Editing a minibinder against a Leptospiraceae anti-sigma factor antagonist

The target is the anti-sigma factor antagonist from a Leptospiraceae bacterium.

Target sequence: MSDSSLSIQKQESGGVTIVKVAGKLDAKTAPGLNNELKGLIAVGKVKLVIDMSGVSYIASAGVGTLKANLVAAKKASGDLRLAGLTSEVRDVLDVLGFTKLFVVTPSVADAMNGL

Starting binder: SLSESEKKKLRKILIAYFAGGKEEYQKLLKKFMKKSSGNTIELLIKFDELWQKGDGKNADRFDELEREILNQ

The predicted pose of the binder on its target:
Amino acid sequence: MSDSSLSIQKQESGGVTIVKVAGKLDAKTAPGLNNELKGLIAVGKVKLVIDMSGVSYIASAGVGTLKANLVAAKKASGDLRLAGLTSEVRDVLDVLGFTKLFVVTPSVADAMNGL
Amino acid sequence: SLSESEKKKLRKILIAYFAGGKEEYQKLLKKFMKKSSGNTIELLIKFDELWQKGDGKNADRFDELEREILNQ
Repeated sequence: MSDSSLSIQKQESGGVTIVKVAGKLDAKTAPGLNNELKGLIAVGKVKLVIDMSGVSYIASAGVGTLKANLVAAKKASGDLRLAGLTSEVRDVLDVLGFTKLFVVTPSVADAMNGL
Repeated sequence: SLSESEKKKLRKILIAYFAGGKEEYQKLLKKFMKKSSGNTIELLIKFDELWQKGDGKNADRFDELEREILNQ
């Protein structure tokens, strides 16, 4: 299980950028997601929904990446919301108290409400 | 071995490192080191040194160190 990968797909809908991620979000893969999210924020796409429904595993590097980009999006008067957390990812965030930092919803459609 | 509370604190320190808050990381680490075992401190120093090499090529080693730190 040393081979990690993450797929990242982006879609625009109604002024919101949807970033669909699938795979493992760890020290190997988090830099790629960080680069994508920082790039979006830098060009003014600061209303972000991360579709996490394909994320099977998250390590501290992944949580750190999500938190750093939440802070950056909020600083730019946007937000970064999480949709479709798997039970294992949600458990990690719940234990750490980080589910309170994000708007977390069952679906992308729900996360888009009020953006 | 580490309590569940200590594991939570360590994971938050590791997350602070990656969240781009090296100053926050160092502050939390210093506070935590006052009450930690030497083995946990040694692993955290190794983690910090590996990251400061700055090349990302050691991602599997970072993930291994994180697991080692949290399973003390």

Every structure and every effect on binding described here is computed, not measured in an experiment.

Mutant 1. With Lys12→Tyr + Ile15→Trp, the binder is likely far looser than the reference, initially the starting design. In the binder's first helix, Lys12 hydrogen-bonds to the backbone of target Leu96 and touches Phe98, while Ile15 nestles against target Ser60, Val63 and Phe98. The mutant has no reliable pose. Two aromatic rings may crowd this patch, but their effects cannot be separated.

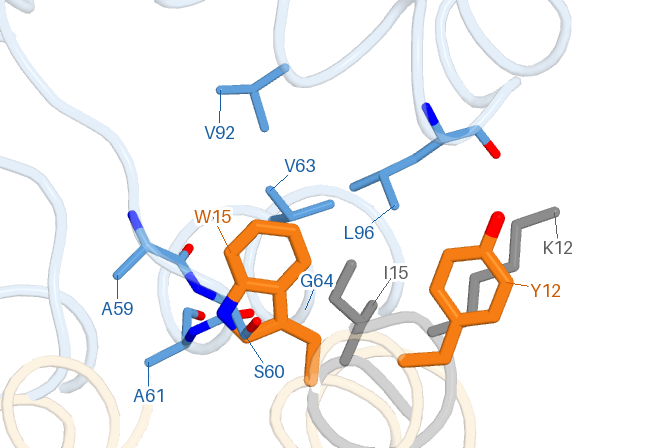
Lys12→Tyr + Ile15→Trp overlaid on the reference pose near target Ser60, Val63 and Leu96, with old side chains gray, new ones orange and target residues blue. Throughout, dashed lines are the polar contacts of just the one model drawn; the text goes by what most predictions agree on, which may be fewer bonds.

Mutant 2. Ala19→Phe + Glu66→Arg is predicted to be much weaker than the reference, and its placement is uncertain. Binder Ala19 lies against target Gly64, where a ring may not fit. Glu66, in the binder's fourth helix, hydrogen-bonds to the side chain and backbone of target Ser60. Arginine reverses the charge and cannot accept such bonds, so either edit could be responsible.

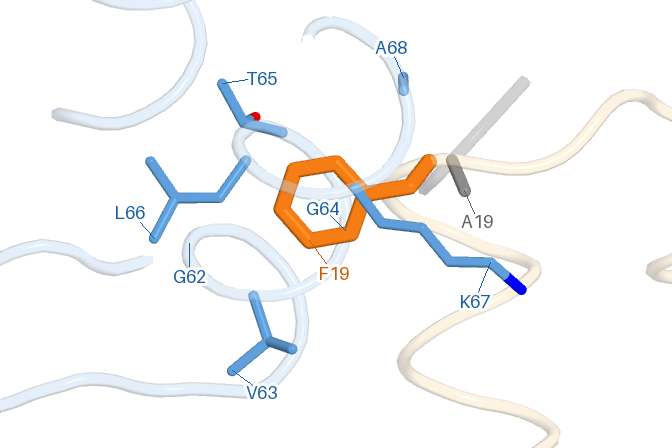
Ala19→Phe overlaid on the reference pose near target Val63, Gly64 and Lys67.

Mutant 3. Introducing Leu14→Thr sharply lowers predicted affinity. Binder Leu14 only grazes target Ser60, so its contacts hardly explain why no dependable pose remains. Threonine is more polar and less suited to helices, and may unsettle the binder's first helix.

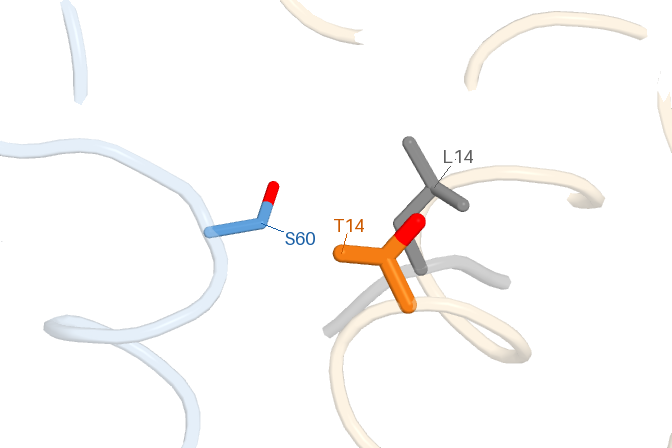
Leu14→Thr beside target Ser60.

Mutant 4. The model estimates that Arg11→Leu + Asp63→Asn boosts binding. In the first helix, Leu11 keeps arginine's contact with target Leu96 but gives up target Ala59 and a hydrogen bond to the Ile58 backbone. In the fourth, binder Asp63 sits close to the equally negative target Asp26. Neutral Asn63 hydrogen-bonds to that residue instead and retains the bond to the target's Ala27 backbone. Relieved repulsion and nonpolar packing are both plausible causes. This mutant becomes the reference.

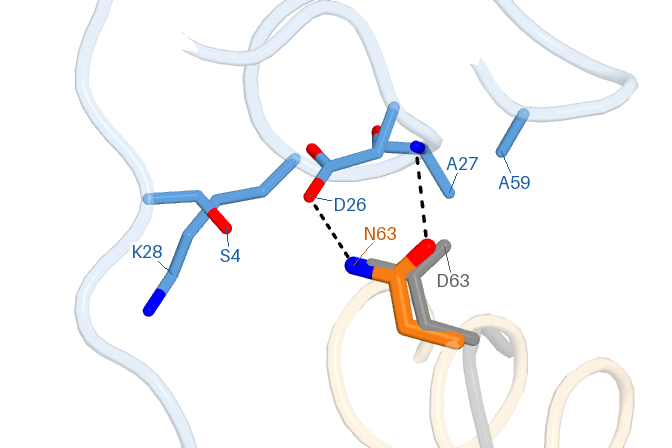
Asp63→Asn near target Asp26, Ala27 and Lys28.

Mutant 5. Lys12→Leu + Phe18→Tyr likely leaves the binder looser than the reference. Binder position 12 trades target Leu96 for Phe98, while Tyr18, further along the first helix, keeps target Ala61 and adds Gly64. The new hydroxyl may be poorly satisfied on this surface, though the pair does not show which edit costs more. Neither is kept.

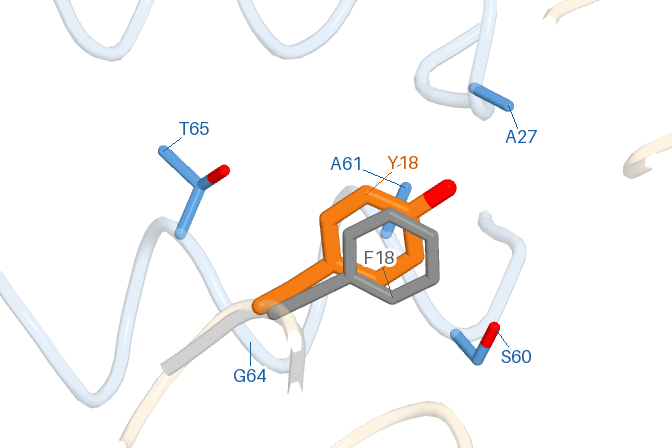
Phe18→Tyr near target Ser60, Ala61 and Gly64.

Mutant 6. Against the reference, Asp60→Glu is computed to be far weaker. Binder Asp60, in the fourth helix, forms a salt bridge with target Lys28, and the mutant cannot be placed with confidence. The charge is unchanged, so the extra length may be awkward in this particular design.

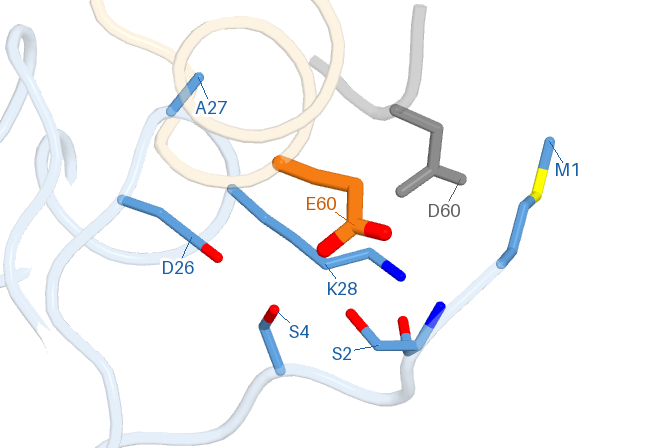
Asp60→Glu overlaid on the reference pose near target Asp26 and Lys28.

Mutant 7. Introducing Glu66→Gln + Arg67→Leu greatly reduces expected affinity and leaves the pose unresolved. Binder Glu66 rests on target Ala59 and hydrogen-bonds to Ser60, and an uncharged amide may be a poorer acceptor there. Its neighbor Arg67 has no lasting target contact, but could matter within the binder.

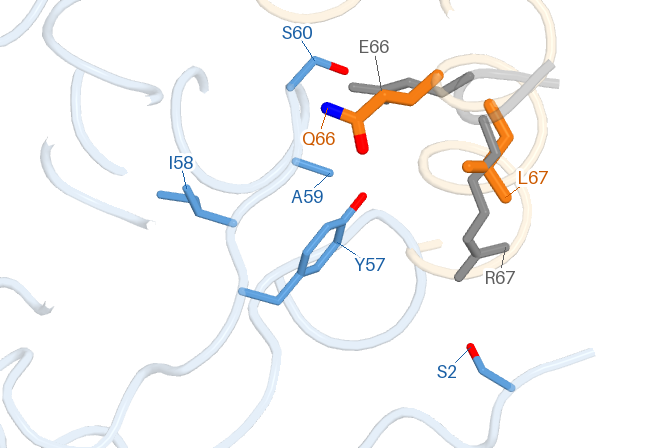
Glu66→Gln + Arg67→Leu overlaid on the reference pose near target Tyr57, Ala59 and Ser60.

Mutant 8. By the model's estimate, Ile15→Trp + Ala19→Asn severely diminishes binding, and no trustworthy pose emerges. Binder Ile15 fits against target Ser60, Val63 and Phe98, and Ala19 against Gly64 and Lys67. Both edits enlarge side chains on the same helix face, which may hold it away from the target.

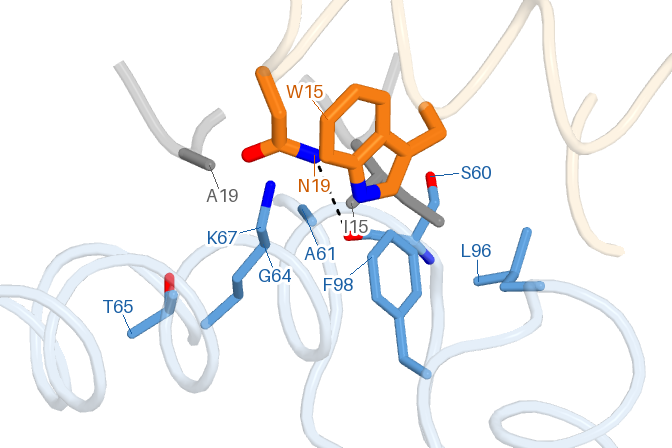
Ile15→Trp + Ala19→Asn near target Ser60, Gly64, Lys67 and Phe98.

Mutant 9. With Lys12→Tyr + Glu64→Lys, the binder is probably much looser than the reference, and its position is ill defined. Binder Lys12 leans on target Leu96, where a rigid ring may be harder to accommodate. Binder Glu64 makes no steady target contact, but reversing its charge could disturb the fourth helix.

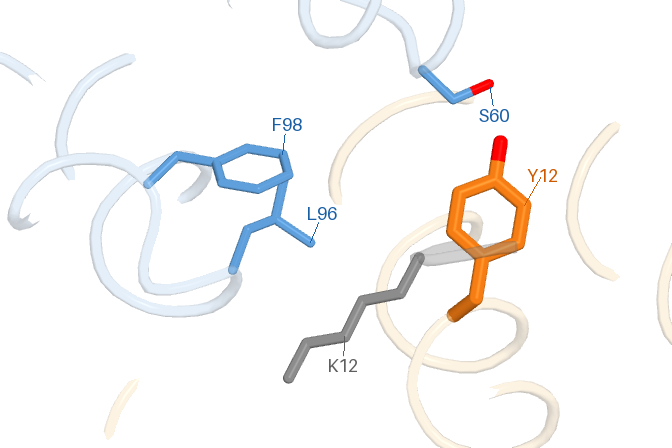
Lys12→Tyr near target Leu96 and Phe98.

Mutant 10. Lys12→Leu + Gly21→Asp is predicted to be stronger than the reference. Leu12 again shifts from target Leu96 to Phe98, presenting a nonpolar side chain to an aromatic ring. Binder position 21, in a loop, stays clear of the target with either residue. Leucine offers the more direct explanation, although an indirect benefit from Asp21 remains possible. Both edits enter the reference.

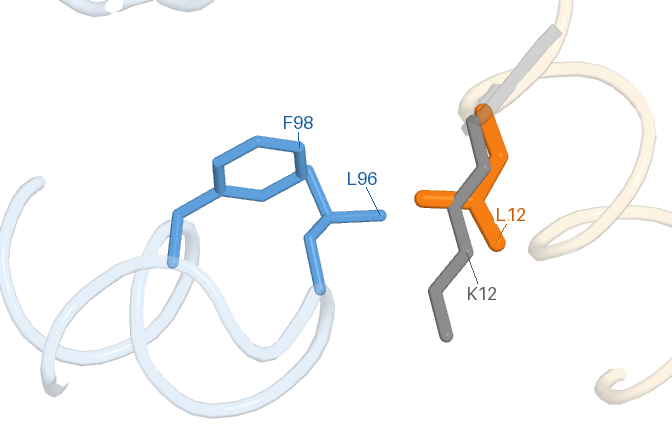
Lys12→Leu beside target Leu96 and Phe98.

Mutant 11. Introducing Gly56→Pro + Asp60→Glu leaves predicted affinity about the same. Binder position 56, in the fourth helix, has no stable target contact before or after. Asp60 now only brushes target Ser2 and Lys28, as does Glu60. With no firm salt bridge to disturb, length may matter less than in mutant 6, or proline may compensate. The reference stands.

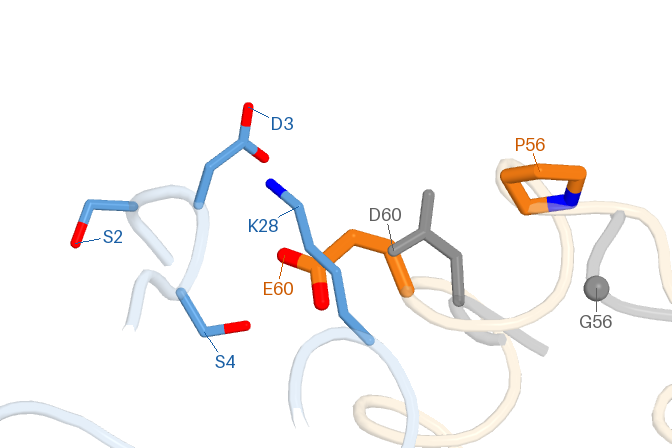
Gly56→Pro + Asp60→Glu near target Ser2, Asp3 and Lys28.

Mutant 12. The model estimates that Lys8→Ile improves binding. Early in the binder's first helix, the side chain moves from target Leu96 to Val95, and its branched hydrocarbon probably suits this nonpolar patch better than a charged lysine. Elsewhere, binder Asp60 settles against target Lys28, while binder Ala59 leaves target Ala27. This becomes the reference.

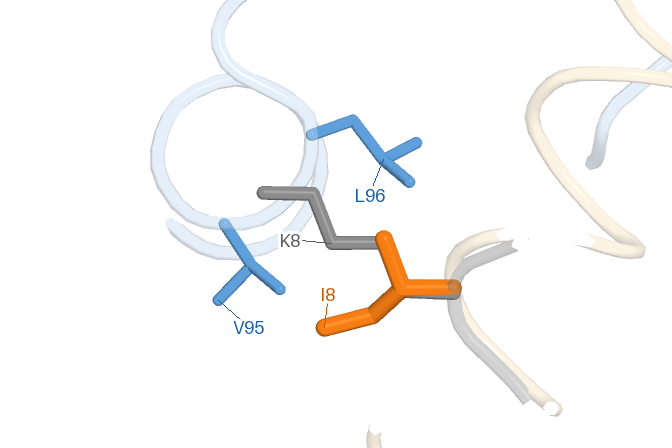
Lys8→Ile beside target Val95 and Leu96.

Mutant 13. Phe18→Tyr alone likely makes the binder far looser than the reference. The ring still lies on target Ser60 and Ala61, but binder Trp51 and Phe62 lose target Ala27, and binder Asp60 loses Lys28. Binder Ala59 gains Ala27 and Glu66 adds packing on Ser60, apparently without making up the loss. One hydroxyl seems to shift the wider interface, suggesting that it also hurt mutant 5.

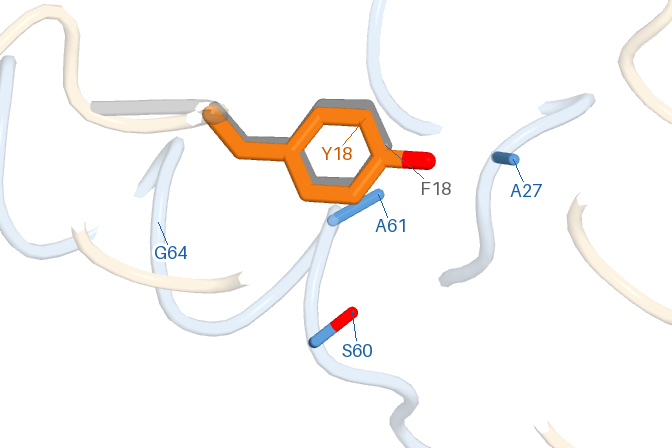
Phe18→Tyr near target Ala27, Ser60 and Ala61.

Mutant 14. Relative to the reference, Phe18→Tyr + Ile45→Arg is expected to be much weaker. Tyr18 keeps target Ser60 and Ala61, and position 45, in the binder's third helix, has no persistent target contact. Binder Glu66 again packs onto target Ser60, while Trp51 loses target Ala27 and Asp60 loses Lys28. Tyrosine could account for the whole result.

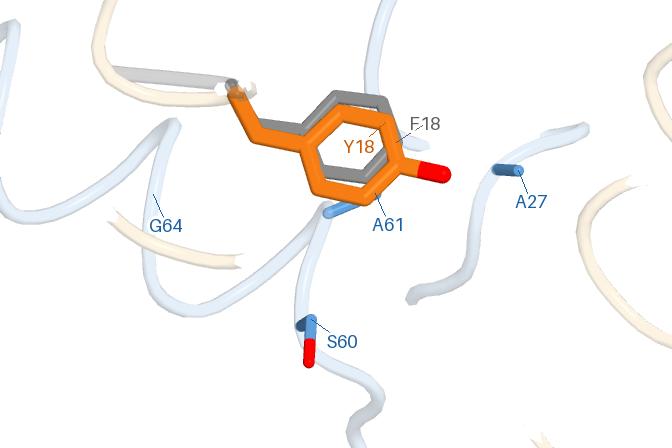
Phe18→Tyr, from the double mutant, near target Ala27, Ser60 and Ala61.

Mutant 15. Introducing Gly56→Pro by itself lowers predicted affinity. Neither residue holds the target, yet binder Trp51 and Phe62 lose target Ala27. Binder Phe18 and Ala59 reach it instead, and Ile15 gains target Leu96. Proline's rigid backbone may reposition the fourth helix, a cost not apparent alongside Glu60 in mutant 11's earlier background.

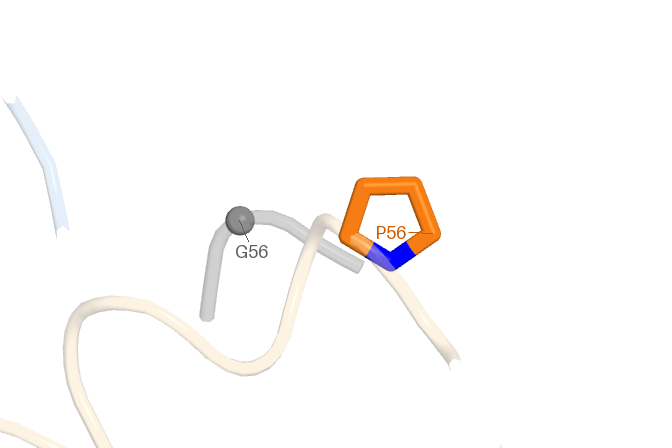
Gly56→Pro, with the previous binder overlaid on the new pose and no target residue close enough to draw.

Mutant 16. In the model, Ile15→Val + Glu66→Asn markedly diminishes binding and yields no convincing pose. Both edits shorten binder side chains. Valine may underfill the space by target Val63 and Phe98, and asparagine may not reach target Ser60 to hydrogen-bond.

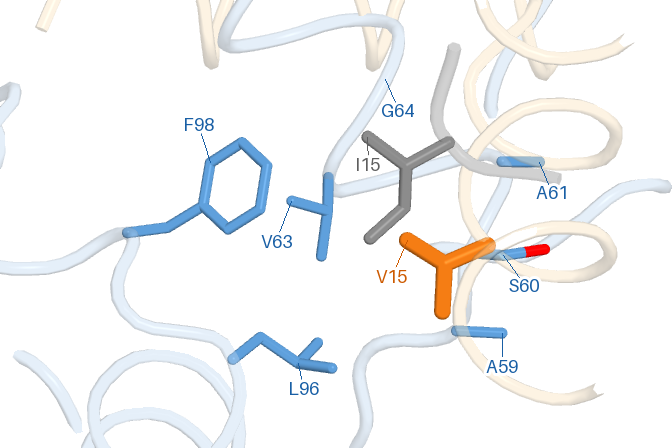
Ile15→Val overlaid on the reference pose near target Ser60, Val63 and Phe98.

The best design is mutant 12, carrying Lys8→Ile + Arg11→Leu + Lys12→Leu + Gly21→Asp + Asp63→Asn. It has a confidently modelled interface and is predicted to bind far better than the starting binder.

Final binder: SLSESEKIKLLLILIAYFAGDKEEYQKLLKKFMKKSSGNTIELLIKFDELWQKGDGKNADRFNELEREILNQ

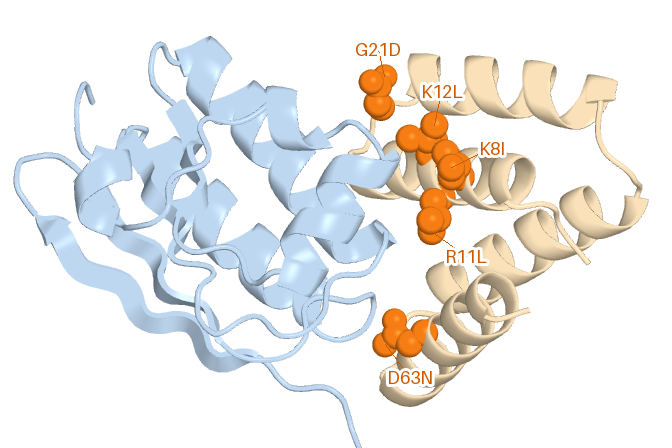
The final complex, with the target pale blue, the binder pale orange and side chains that differ from the start as orange spheres.

For this target, the predictions favor aliphatic side chains at binder positions 8, 11 and 12, covering target Val95, Leu96 and Phe98. The rest of that helix face keeps Leu14, Ile15, Phe18 and a small Ala19 against the target stretch from Ser60 to Gly64. Binder Trp51 and Phe62 supply aromatic packing on target Ala27. The favored polar partners are neutral Asn63 for target Asp26, Asp60 for target Lys28, and Glu66 as an acceptor for target Ser60.

The clearest binder changes to avoid are tyrosine at 18 and threonine at 14, while glutamate at 60 and proline at 56 bring no predicted gain and can be costly. Tyrosine at 12, a larger or smaller residue at 15, a larger one at 19 and replacement of Glu66 also look unfavorable, although each is seen only alongside another edit.